# Fitting an antibody to the ATP synthase epsilon chain

This site on the ATP synthase epsilon chain of Coxiella burnetii poses a mixed chemical problem. Its strands display nonpolar side chains, the adjoining loops carry charges and glycines, and a helix lies to one side. A binder has to cover the greasy surface without stranding polar groups away from water. Every effect on binding described here, like every structure, is a computational prediction and not a measurement.

Target sequence: MAKTMQLEIVSAEAAIFSGKVEMIVVTGGMGELGIYPGHRQLLTSLKPGQIKAILEGGKEEVFYMSGGMLEVQPEIVTILADTALRAVDLDEAAAISAKEEAERRLAKQKAGIEYSKAMTELAEAAAQLRAIQMLRKSAKKH

Starting antibody Fv: VH: QVQLVQSGAEVKKPGASVKVSCKAFGYTLTGYLIHWVRQAPGQGLEWVGWILTFRDMRNYAQKFQGRVTMTRDTSISTAYMELSRLRSDDTAVYYCARARLSNQAMDIWGQGTMVTVSS VL: DIQMTQSPSSVSASVGDRVTIACRASESVDDFLNWYQQRPGKAPQLLIYAASTLRSGVPSRFSGSGSGTDFTLTINSLQPEDFATYYCQQSYIMPFTFGGGTKLEIK

Computed backbone of the complex, before any changes:
């Protein structure tokens, strides 16, 4: 019987996921971070990225988050984000458009508030597209 | 205008408690975290802890665990920090500051509340 | 806990000078590094977050760089109003620790 832990994914406006998982992979910042039941306590910030969860029974779920915090306890992992969505709910055309718009603004701006906004928007759109691609890879294995 | 307004200065005796309020204006409290940071006279900044405003979650620096309680009342857009069993080395200016979850950058600070602990 | 070490602890400089302040983390904080300015008798103010992103309204003479463990704040063409104490802070792993501060004095 595989060990499980509770996963909670919550934004300021909604609970996005609550359930038992065998593990998660959080991608963002300095690469991938794998979390398993019994993992050491950790409370850390995350950049915009994707989450792959292996649910109890082996089914995979993929999520996007805008950035936020990861709290790891031995039996529960909590992800707190300003915005989080299931990857199935992401709009690929909108994410491509947002990425292209951010790239256009970065070509014109070299610093300041508008540059910072464009960098954030690019990071968010790129993370959404990576989550969509991860979902497709998961679907191909089935 | 976005701002955080804190309660006034307090003079306390050792062993007492103090509760500092932090009222938000010009934005919705529940969309941000509130951090508490203190600064002893002539010293640097020290992080005390944070409270989420939309869930019942909080985290305190280890040295304050067991003596500090952070709460909020979203109906009046106010966050609170209570520090108990005060000692003379708790004398400091206590600041509240807001931050978003995604970057934890404290972009708006309260004016500070001087808490003096003396007999 | 992640230790944040600032250097120098103080610096004296003239208007128009270029000043660089260093901040070193005891372990990687990625780019979760913020810079604050505190003028005497005032609350701190955010200058830079995410290592290099200027807050809206901060003059372009301020810049931040670095990632991982080594970070710098640079002030180009120092102005009289830049007299203050500067603090770095990591916001990667709790507790979110501050550097000891760098006091900038204008000659």
């Amino acid at each position: 019987m595989a060990k499980t832990m509770q996963l909670e994914i919550v934004s300021a406006e909604a609970a996005i996921f609550s359930g038992k998982v065998e593990m998660i992979v959080v991608t963002g910042g300095m690469g991938e971070l794998g979390i398993y039941p019994g993992h050491r306590q950790l409370l850390t910030s995350l950049k915009p990225g994707q989450i792959k969860a292996i649910l109890e029974g082996g089914k995979e779920e993929v999520f996007y988050m805008s950035g936020g915090m990861l709290e790891v306890q031995p039996e529960i992992v909590t992800i707190l984000a300003d915005t989080a969505l299931r990857a199935v709910d992401l709009d690929e055309a909108a994410a491509i458009s947002a990425k292209e718009e951010a790239e256009r603004r970065l070509a014109k701006q070299k610093a300041g508030i508008e540059y910072s906004k464009a960098m954030t928007e690019l990071a968010e759109a790129a993370a959404q597209l990576r989550a969509i691609q991860m979902l497709r890879k998961s679907a191909k294995k089935h | 205008q976005v701002q955080l307004v804190q309660s006034g200065a307090e003079v306390k005796k050792p062993g007492a408690s103090v509760k500092v309020s932090c009222k938000a204006f010009g934005y919705t409290l529940t969309g941000y975290l509130i951090h508490w940071v203190r600064q002893a006279p002539g010293q640097g900044l020290e992080w005390v802890g944070w409270i989420l405003t939309f869930r019942d979650m909080r985290n305190y620096a280890q040295k304050f665990q067991g003596r500090v309680t952070m709460t909020r009342d979203t109906s009046i857009s106010t966050a609170y920090m209570e520090l108990s069993r005060l000692r003379s080395d708790d004398t400091a200016v206590y600041y509240c500051a807001r931050a978003r979850l995604s970057n934890q950058a404290m972009d708006i600070w309260g004016q500070g509340t001087m808490v003096t602990v003396s007999s | 806990d992640i230790q944040m070490t600032q250097s120098p602890s103080s610096v004296s400089a003239s208007v128009g000078d270029r000043v660089t302040i260093a901040c070193r983390a005891s372990e990687s904080v990625d780019d979760f590094l913020n810079w604050y300015q505190q003028r005497p008798g005032k609350a701190p103010q955010l200058l830079i977050y995410a290592a290099s992103t200027l807050r809206s309204g901060v003059p372009s003479r301020f810049s931040g760089s670095g990632s991982g463990t080594d970070f710098t704040l640079t002030i180009n063409s120092l102005q009289p109003e830049d007299f203050a104490t500067y603090y770095c802070q990591q916001s990667y792993i709790m507790p979110f620790t501050f550097g000891g501060g760098t006091k900038l004095e204008i000659k």

Numbering is sequential along each chain, not by an antibody scheme. Binder residues carry the label VH or VL, and unlabelled residues belong to the target.

At the start, CDR-H2 covers target V10, M69 and L80, while CDR-H3 reaches D82. CDR-L1 and CDR-L3 hold the stretch from L43 to K47, and CDR-L2 meets the helix at S116. Each mutant is made from, and compared with, the working design, meaning the best so far.

## CDR-H3 at target D82, and the loops around it

As for VH S102H, the binder is predicted to end up binding about as well as before. Like serine, histidine rests against G67 and hydrogen-bonds to D82 through both backbone and side chain. VL F96 gains contact with M69, but VH R100 loses its salt bridge to D82. Serine stays.

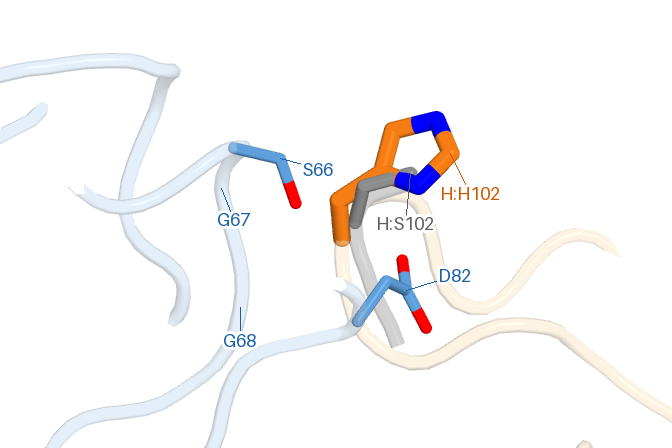
VH S102H near S66, G67, G68 and D82, with the old side chain gray, the new one orange and target residues blue. In every panel, a dashed line is a polar contact in that particular model; the text follows the consensus of the predictions, so the two can differ.

With VH R100K/L101I and VL T53K/R55H, the modelled interface is likely as good as that of the working design. VH K100 gives up the D82 salt bridge, while VH I101 adds contact with G68 and a backbone hydrogen bond to D82. VL K53 lands near the like charge of K141, and VL H55 makes no steady contact. Gains and losses may cancel, and none of the replacements is kept.

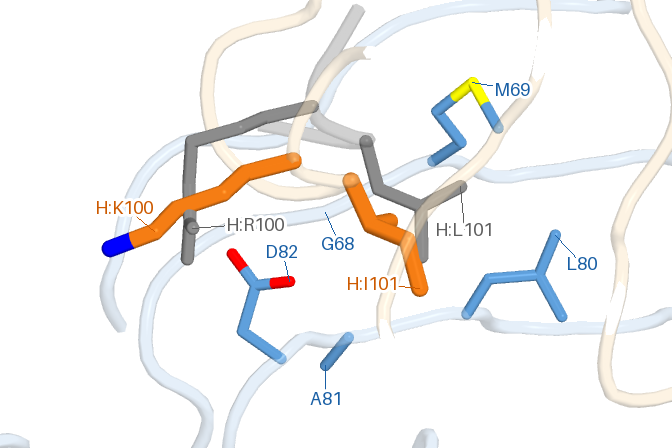
VH R100K/L101I beside target G68, M69, L80, A81 and D82.

Incorporating VH R100H and VL T53L/S56W/Y92I is predicted to reduce affinity. The old residues supply the D82 salt bridge, contact with the helix and backbone bonds to T44 and S45. The mutant cannot be placed reliably on the target, so contacts cannot explain the loss, and it is set aside.

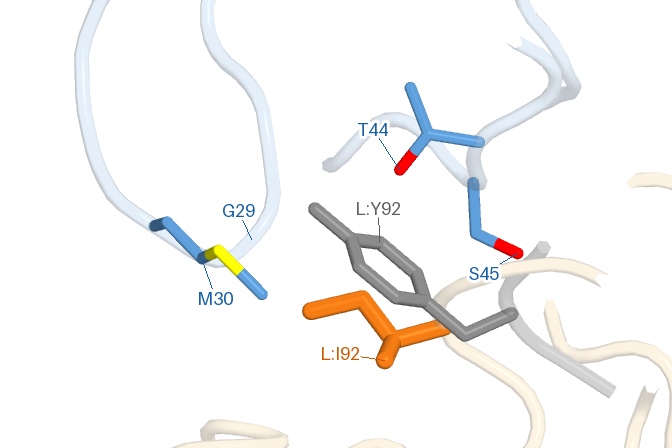
VL Y92I with target G29, M30, T44 and S45.

Swapping in VH L52I should leave an equally good binder, by prediction. Both isomers lie against L80 from CDR-H2, so moving the branch preserves the nonpolar contact, although VH W50 shifts from M69 to L43. The starting sequence remains the working design.

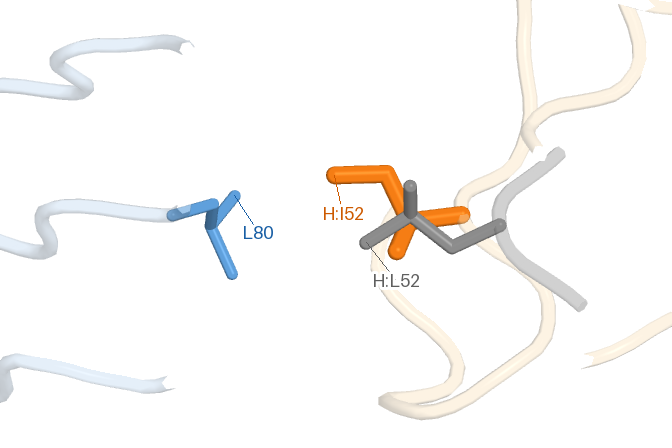
VH L52I against target L80.

## The target helix and the A12 loop

Next comes VH G31K with VL T53K: predicted binding improves. In CDR-L2, threonine only leans on S116, whereas the longer lysine also hydrogen-bonds to T120, and the neighbouring VL L54 backbone bonds to S116. VH K31, in CDR-H1, brushes A12, E13 and D82, where a positive charge may suit the two acids. This mutant cannot separate the two effects, and both lysines enter the working design.

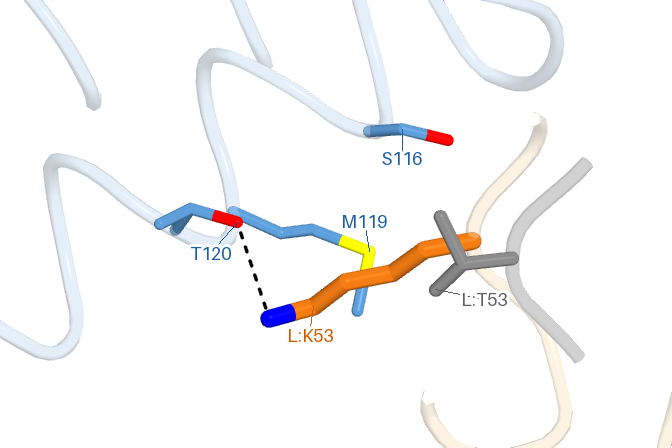
VL T53K beside target S116, M119 and T120.

As for VH F54G/M57F with VL S52D/K53T, predicted binding ends up about where it was. Glycine removes the ring that covers S11 and A12, while VH F57 spreads over V10, T78 and L80. Neither new VL residue holds the helix. The added packing, and a new bond from VH T30 to E13, may offset these losses. The working design is unchanged.

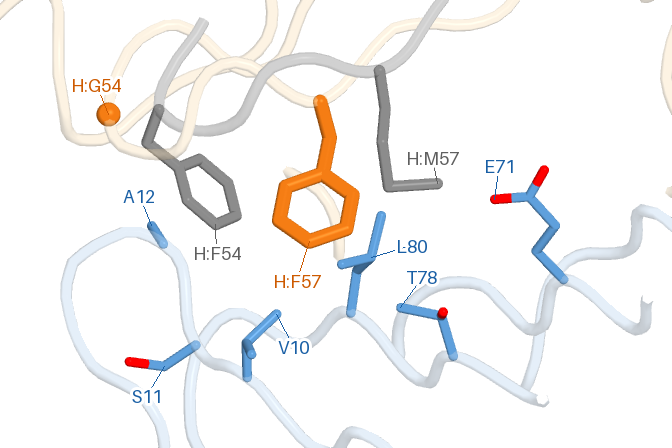
VH F54G/M57F near target V10, S11, A12, E71, T78 and L80.

For VH F54R, the computed interface is likely on a par with the working design's. Arginine trades the ring's packing on S11 and A12 for a hydrogen bond to the A12 backbone, suggesting that this loop edge accepts polar or nonpolar partners. Phenylalanine stays.

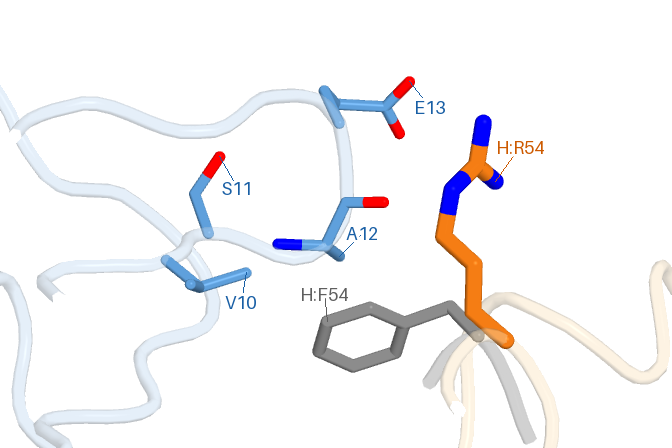
VH F54R beside target V10, S11, A12 and E13.

Incorporating VH T30M and VL S28V/K53M/L54T is expected to lower affinity. CDR-L2 loses its hydrogen bonds to S116 and T120, and VL M53 lies against R104, R105 and K108 instead. CDR-H3 also loses bonds to D82. VL V28 gains M30 and VH M30 still only grazes A12, which seems poor compensation for two disturbed polar patches. The mutant is dropped.

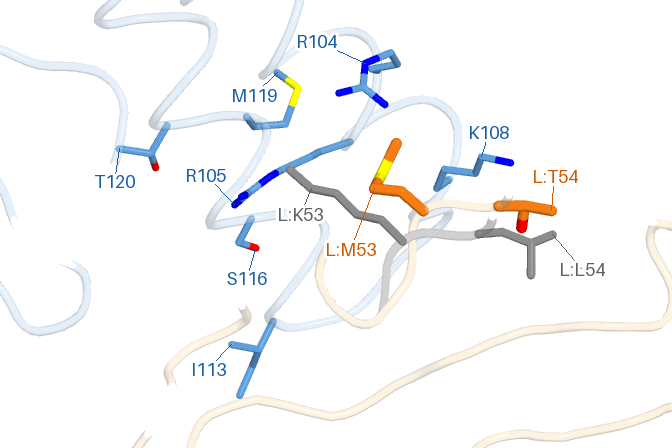
VL K53M/L54T with target R104, R105, K108, S116 and T120.

## The target strands and their edges

Swapping in VH K31G and VL F32W is predicted to leave a weaker binder. Tryptophan covers the same S45, L46 and K47 as phenylalanine, while glycine removes a charge near E13 and D82. VH R100 stops packing against D82, and VL L54 loses its bond to S116. Either the missing charge or the larger ring could be responsible, and neither replacement is kept.

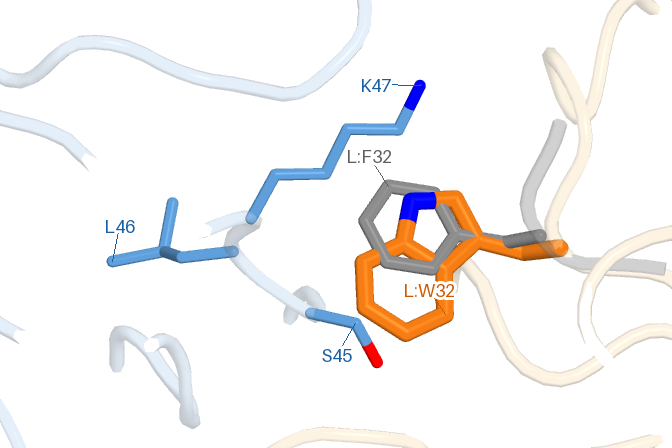
VL F32W against target S45, L46 and K47.

Here the sole replacement is VH M57K, and predicted binding improves. Methionine in CDR-H2 lies against both L80 and the acidic E71. Lysine keeps the L80 contact and forms a salt bridge with E71, so its hydrocarbon stem and charged tip plausibly match this boundary between nonpolar and acidic surface. It joins the working design.

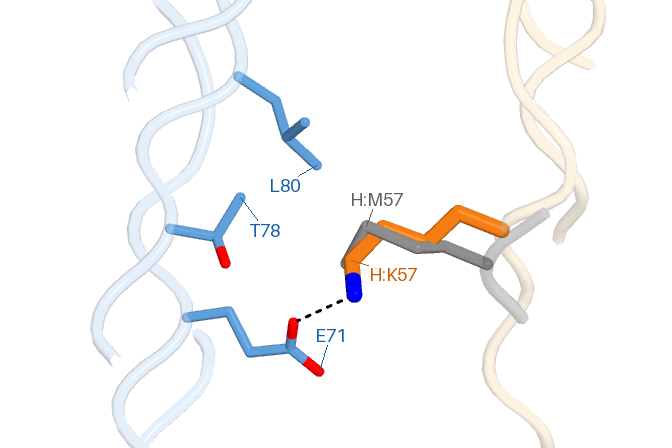
VH M57K beside target E71, T78 and L80.

As for VH F54W with VL M94L, the binder is expected to bind much as before. Tryptophan extends the ring's coverage to V10, but VH R55 loses that same contact. Leucine keeps the backbone pairing with L43 and adds M69. Even with a new salt bridge from VH K31 to E13, there is no net gain to carry forward.

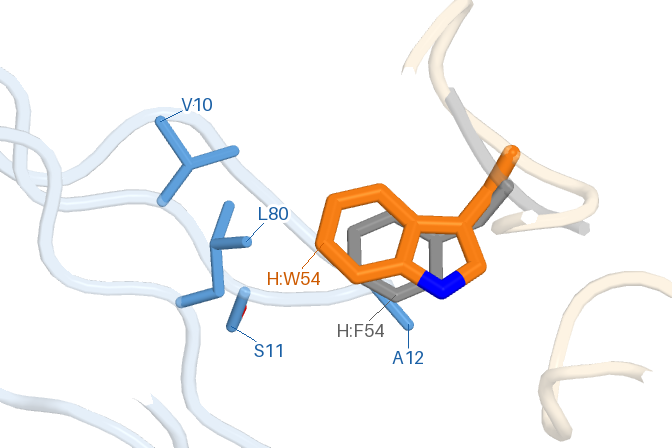
VH F54W near target V10, S11, A12 and L80.

With VH F54G/R58K/L101I and VL K53T, the modelled interface is likely slightly worse than the working design's. VH I101 exchanges M69 for A12, G68 and D82, and VH K58 stays out of contact. Glycine gives up the packing on S11 and A12, while VL T53 turns to K108 as the bonds to S116 and T120 disappear. These losses may narrowly outweigh the gains, and the working design stands.

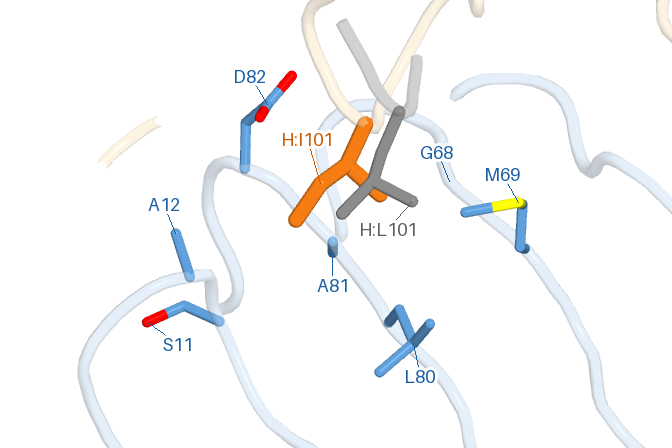
VH L101I among target A12, G68, M69, L80, A81 and D82.

Incorporating VH R55S and VL Y92R reduces predicted affinity. Serine no longer reaches V10. VL R92 retains the backbone bonds to T44 and S45, but nearby VL M94 loses its backbone pairing with L43. Such pairing needs precise geometry, so a disturbed CDR-L3 is one possible cause and the shortened VH side chain another. Both replacements are discarded.

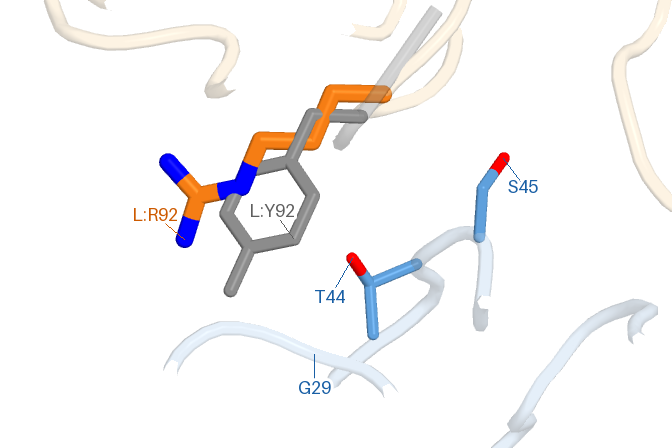
VL Y92R beside target G29, T44 and S45.

## The surface around target L80

Swapping in VH L52F/R100K/L101I and VL R55H is predicted to leave a slightly stronger binder. VH F52 spans L80 and A12, VH I101 trades M69 for G68, and VH W50 settles onto M69 and L80. VH K100 touches D82 without a salt bridge, VH K57 loses its bridge to E71, and VL H55 only skims I113. Fuller nonpolar packing may repay the lost charge pairs, though no single replacement can take the credit. All four enter the working design.

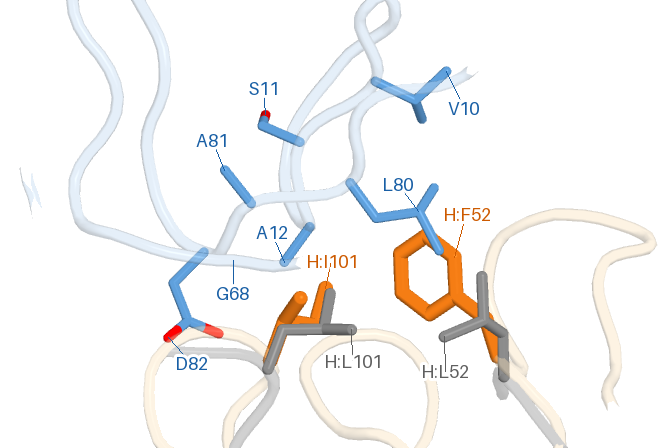
VH L52F/L101I near target A12, G68, L80, A81 and D82.

Now consider VH I101P: predicted binding worsens. Isoleucine contacts G68, L80 and A81 and bonds to D82 through its backbone, whereas proline retains only A81. Proline has no amide hydrogen to donate and restricts the loop's shape, which probably explains both the lost bond and the lost packing. Isoleucine stays.

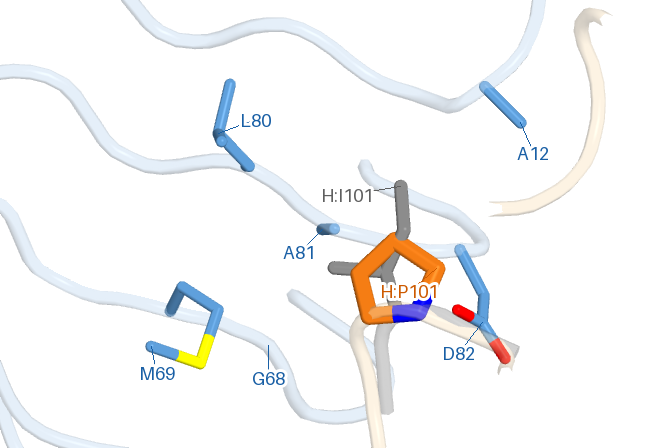
VH I101P beside target G68, L80, A81 and D82.

As for VH R55V/I101L with VL S28I/S56L, computed binding ends up about the same. VH L101 preserves the contacts with L80 and A81 and the backbone bond to D82, while VH V55 barely reaches V10. VL I28 and VL L56 gain M30 and I113 respectively, but VH W50 leaves M69 and L80. Packing seems to be redistributed without benefit, and the mutant is not kept.

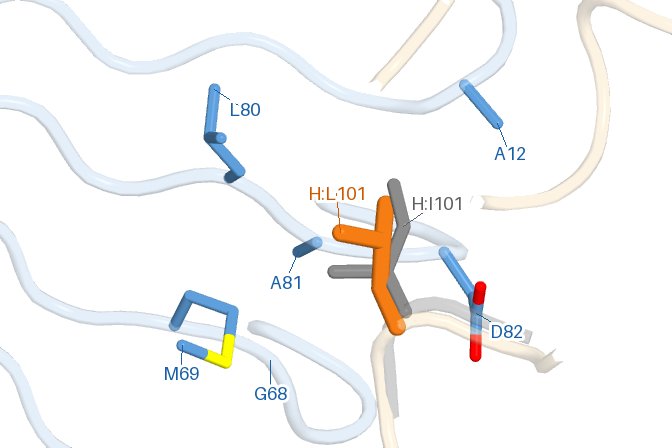
VH I101L beside target G68, L80, A81 and D82.

For VH K31I/W50I/R55Y with VL S91T, the predicted interface likely matches that of the working design. VH I50 falls short of M69 and L80, but VH Y55 covers V10, T78 and L80, and VH F52 picks up M69. Neighbouring rings may thus stand in for the tryptophan. VH I31 remains marginal, and VL T91 keeps the backbone bond to S45. Nothing is carried forward.

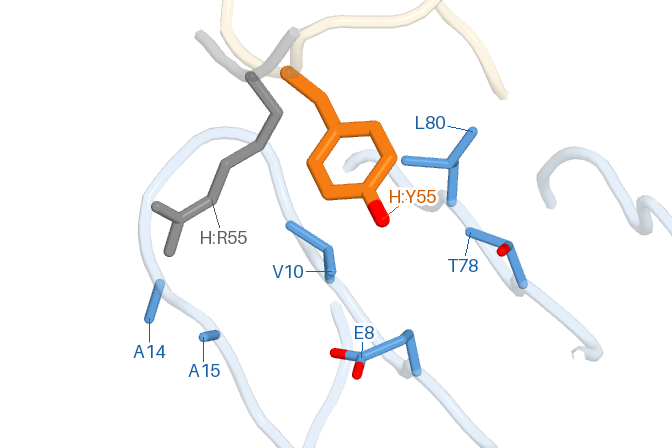
VH R55Y near target V10, A14, T78 and L80.

## CDR-H2 at the strands and CDR-L2 at the helix

Incorporating VH F52H and VL K53T is expected to reduce affinity. The more polar histidine keeps L80 but loses A12. Threonine keeps S116 but loses M119 and the T120 hydrogen bond, and VL L54 lets go of G112, I113 and S116. Either site could account for the decline, and the mutant is set aside.

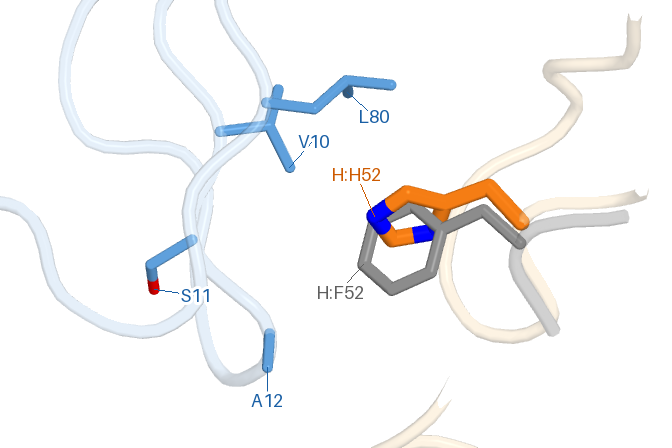
VH F52H near target V10, S11, A12 and L80.

Swapping in VL K53T alone is predicted to leave a weaker binder. Threonine again touches S116 without reaching M119 or T120, and the return of the salt bridge between VH K57 and E71 does not rescue it. This isolates the value of lysine in this background, probably its length combined with a hydrogen-bonding tip. The earlier neutral mutant containing VL K53T may have been compensated by its other replacements. Lysine stays.

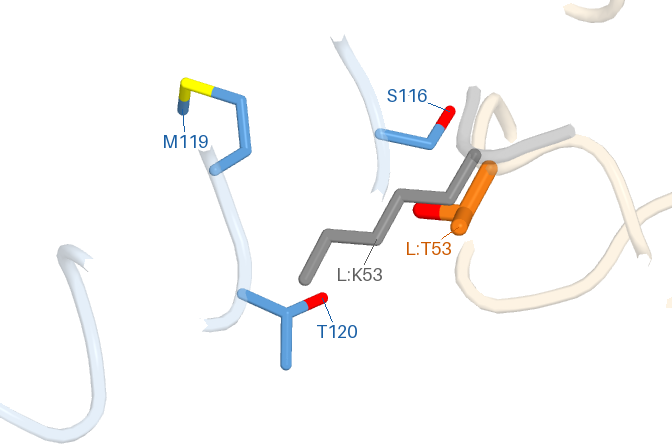
VL K53T beside target S116, M119 and T120.

## The whole interface

The best design carries VH G31K/L52F/M57K/R100K/L101I and VL T53K/R55H. It is predicted to bind far better than the starting antibody, and its interface is modelled with confidence.

Final sequence: VH: QVQLVQSGAEVKKPGASVKVSCKAFGYTLTKYLIHWVRQAPGQGLEWVGWIFTFRDKRNYAQKFQGRVTMTRDTSISTAYMELSRLRSDDTAVYYCARAKISNQAMDIWGQGTMVTVSS VL: DIQMTQSPSSVSASVGDRVTIACRASESVDDFLNWYQQRPGKAPQLLIYAASKLHSGVPSRFSGSGSGTDFTLTINSLQPEDFATYYCQQSYIMPFTFGGGTKLEIK

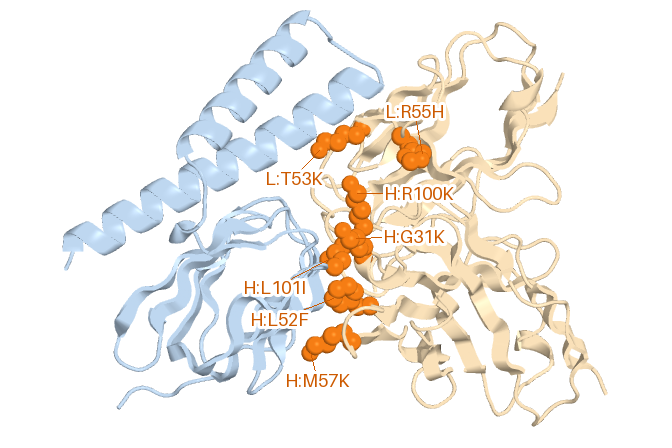
The final complex, with the target pale blue, the binder pale orange and side chains that differ from the start as orange spheres.

The predictions favor nonpolar cover over target V10, M69 and L80. Aromatic residues at VH 50, 52 and 54 supply it, with some freedom in where the rings sit. VH 101 suits isoleucine or leucine, which pack while leaving the backbone free to bond to D82 alongside VH S102. Lysine is favored at VH 57, at the polar edge of this patch, although in the final design it bonds to T78 instead of E71. A salt bridge from VH 100 appears dispensable, and the contribution of VH K31 is never isolated.

On the light chain, the predictions favor lysine at VL 53, long enough to reach M119 and T120, with VL L54 beside it on the helix. They also favor keeping the backbone bonds from VL 91, 92 and 94 to L43 and S45, while VL F32 and the acidic VL D30 and VL D31 meet K47.

The clearest things to avoid are proline at VH 101 and threonine at VL 53. Replacement sets that loosen CDR-L3 from its strand or CDR-H3 from D82 also tend to fare poorly, and extra nonpolar bulk at the rim shows no predicted benefit in the combinations tried.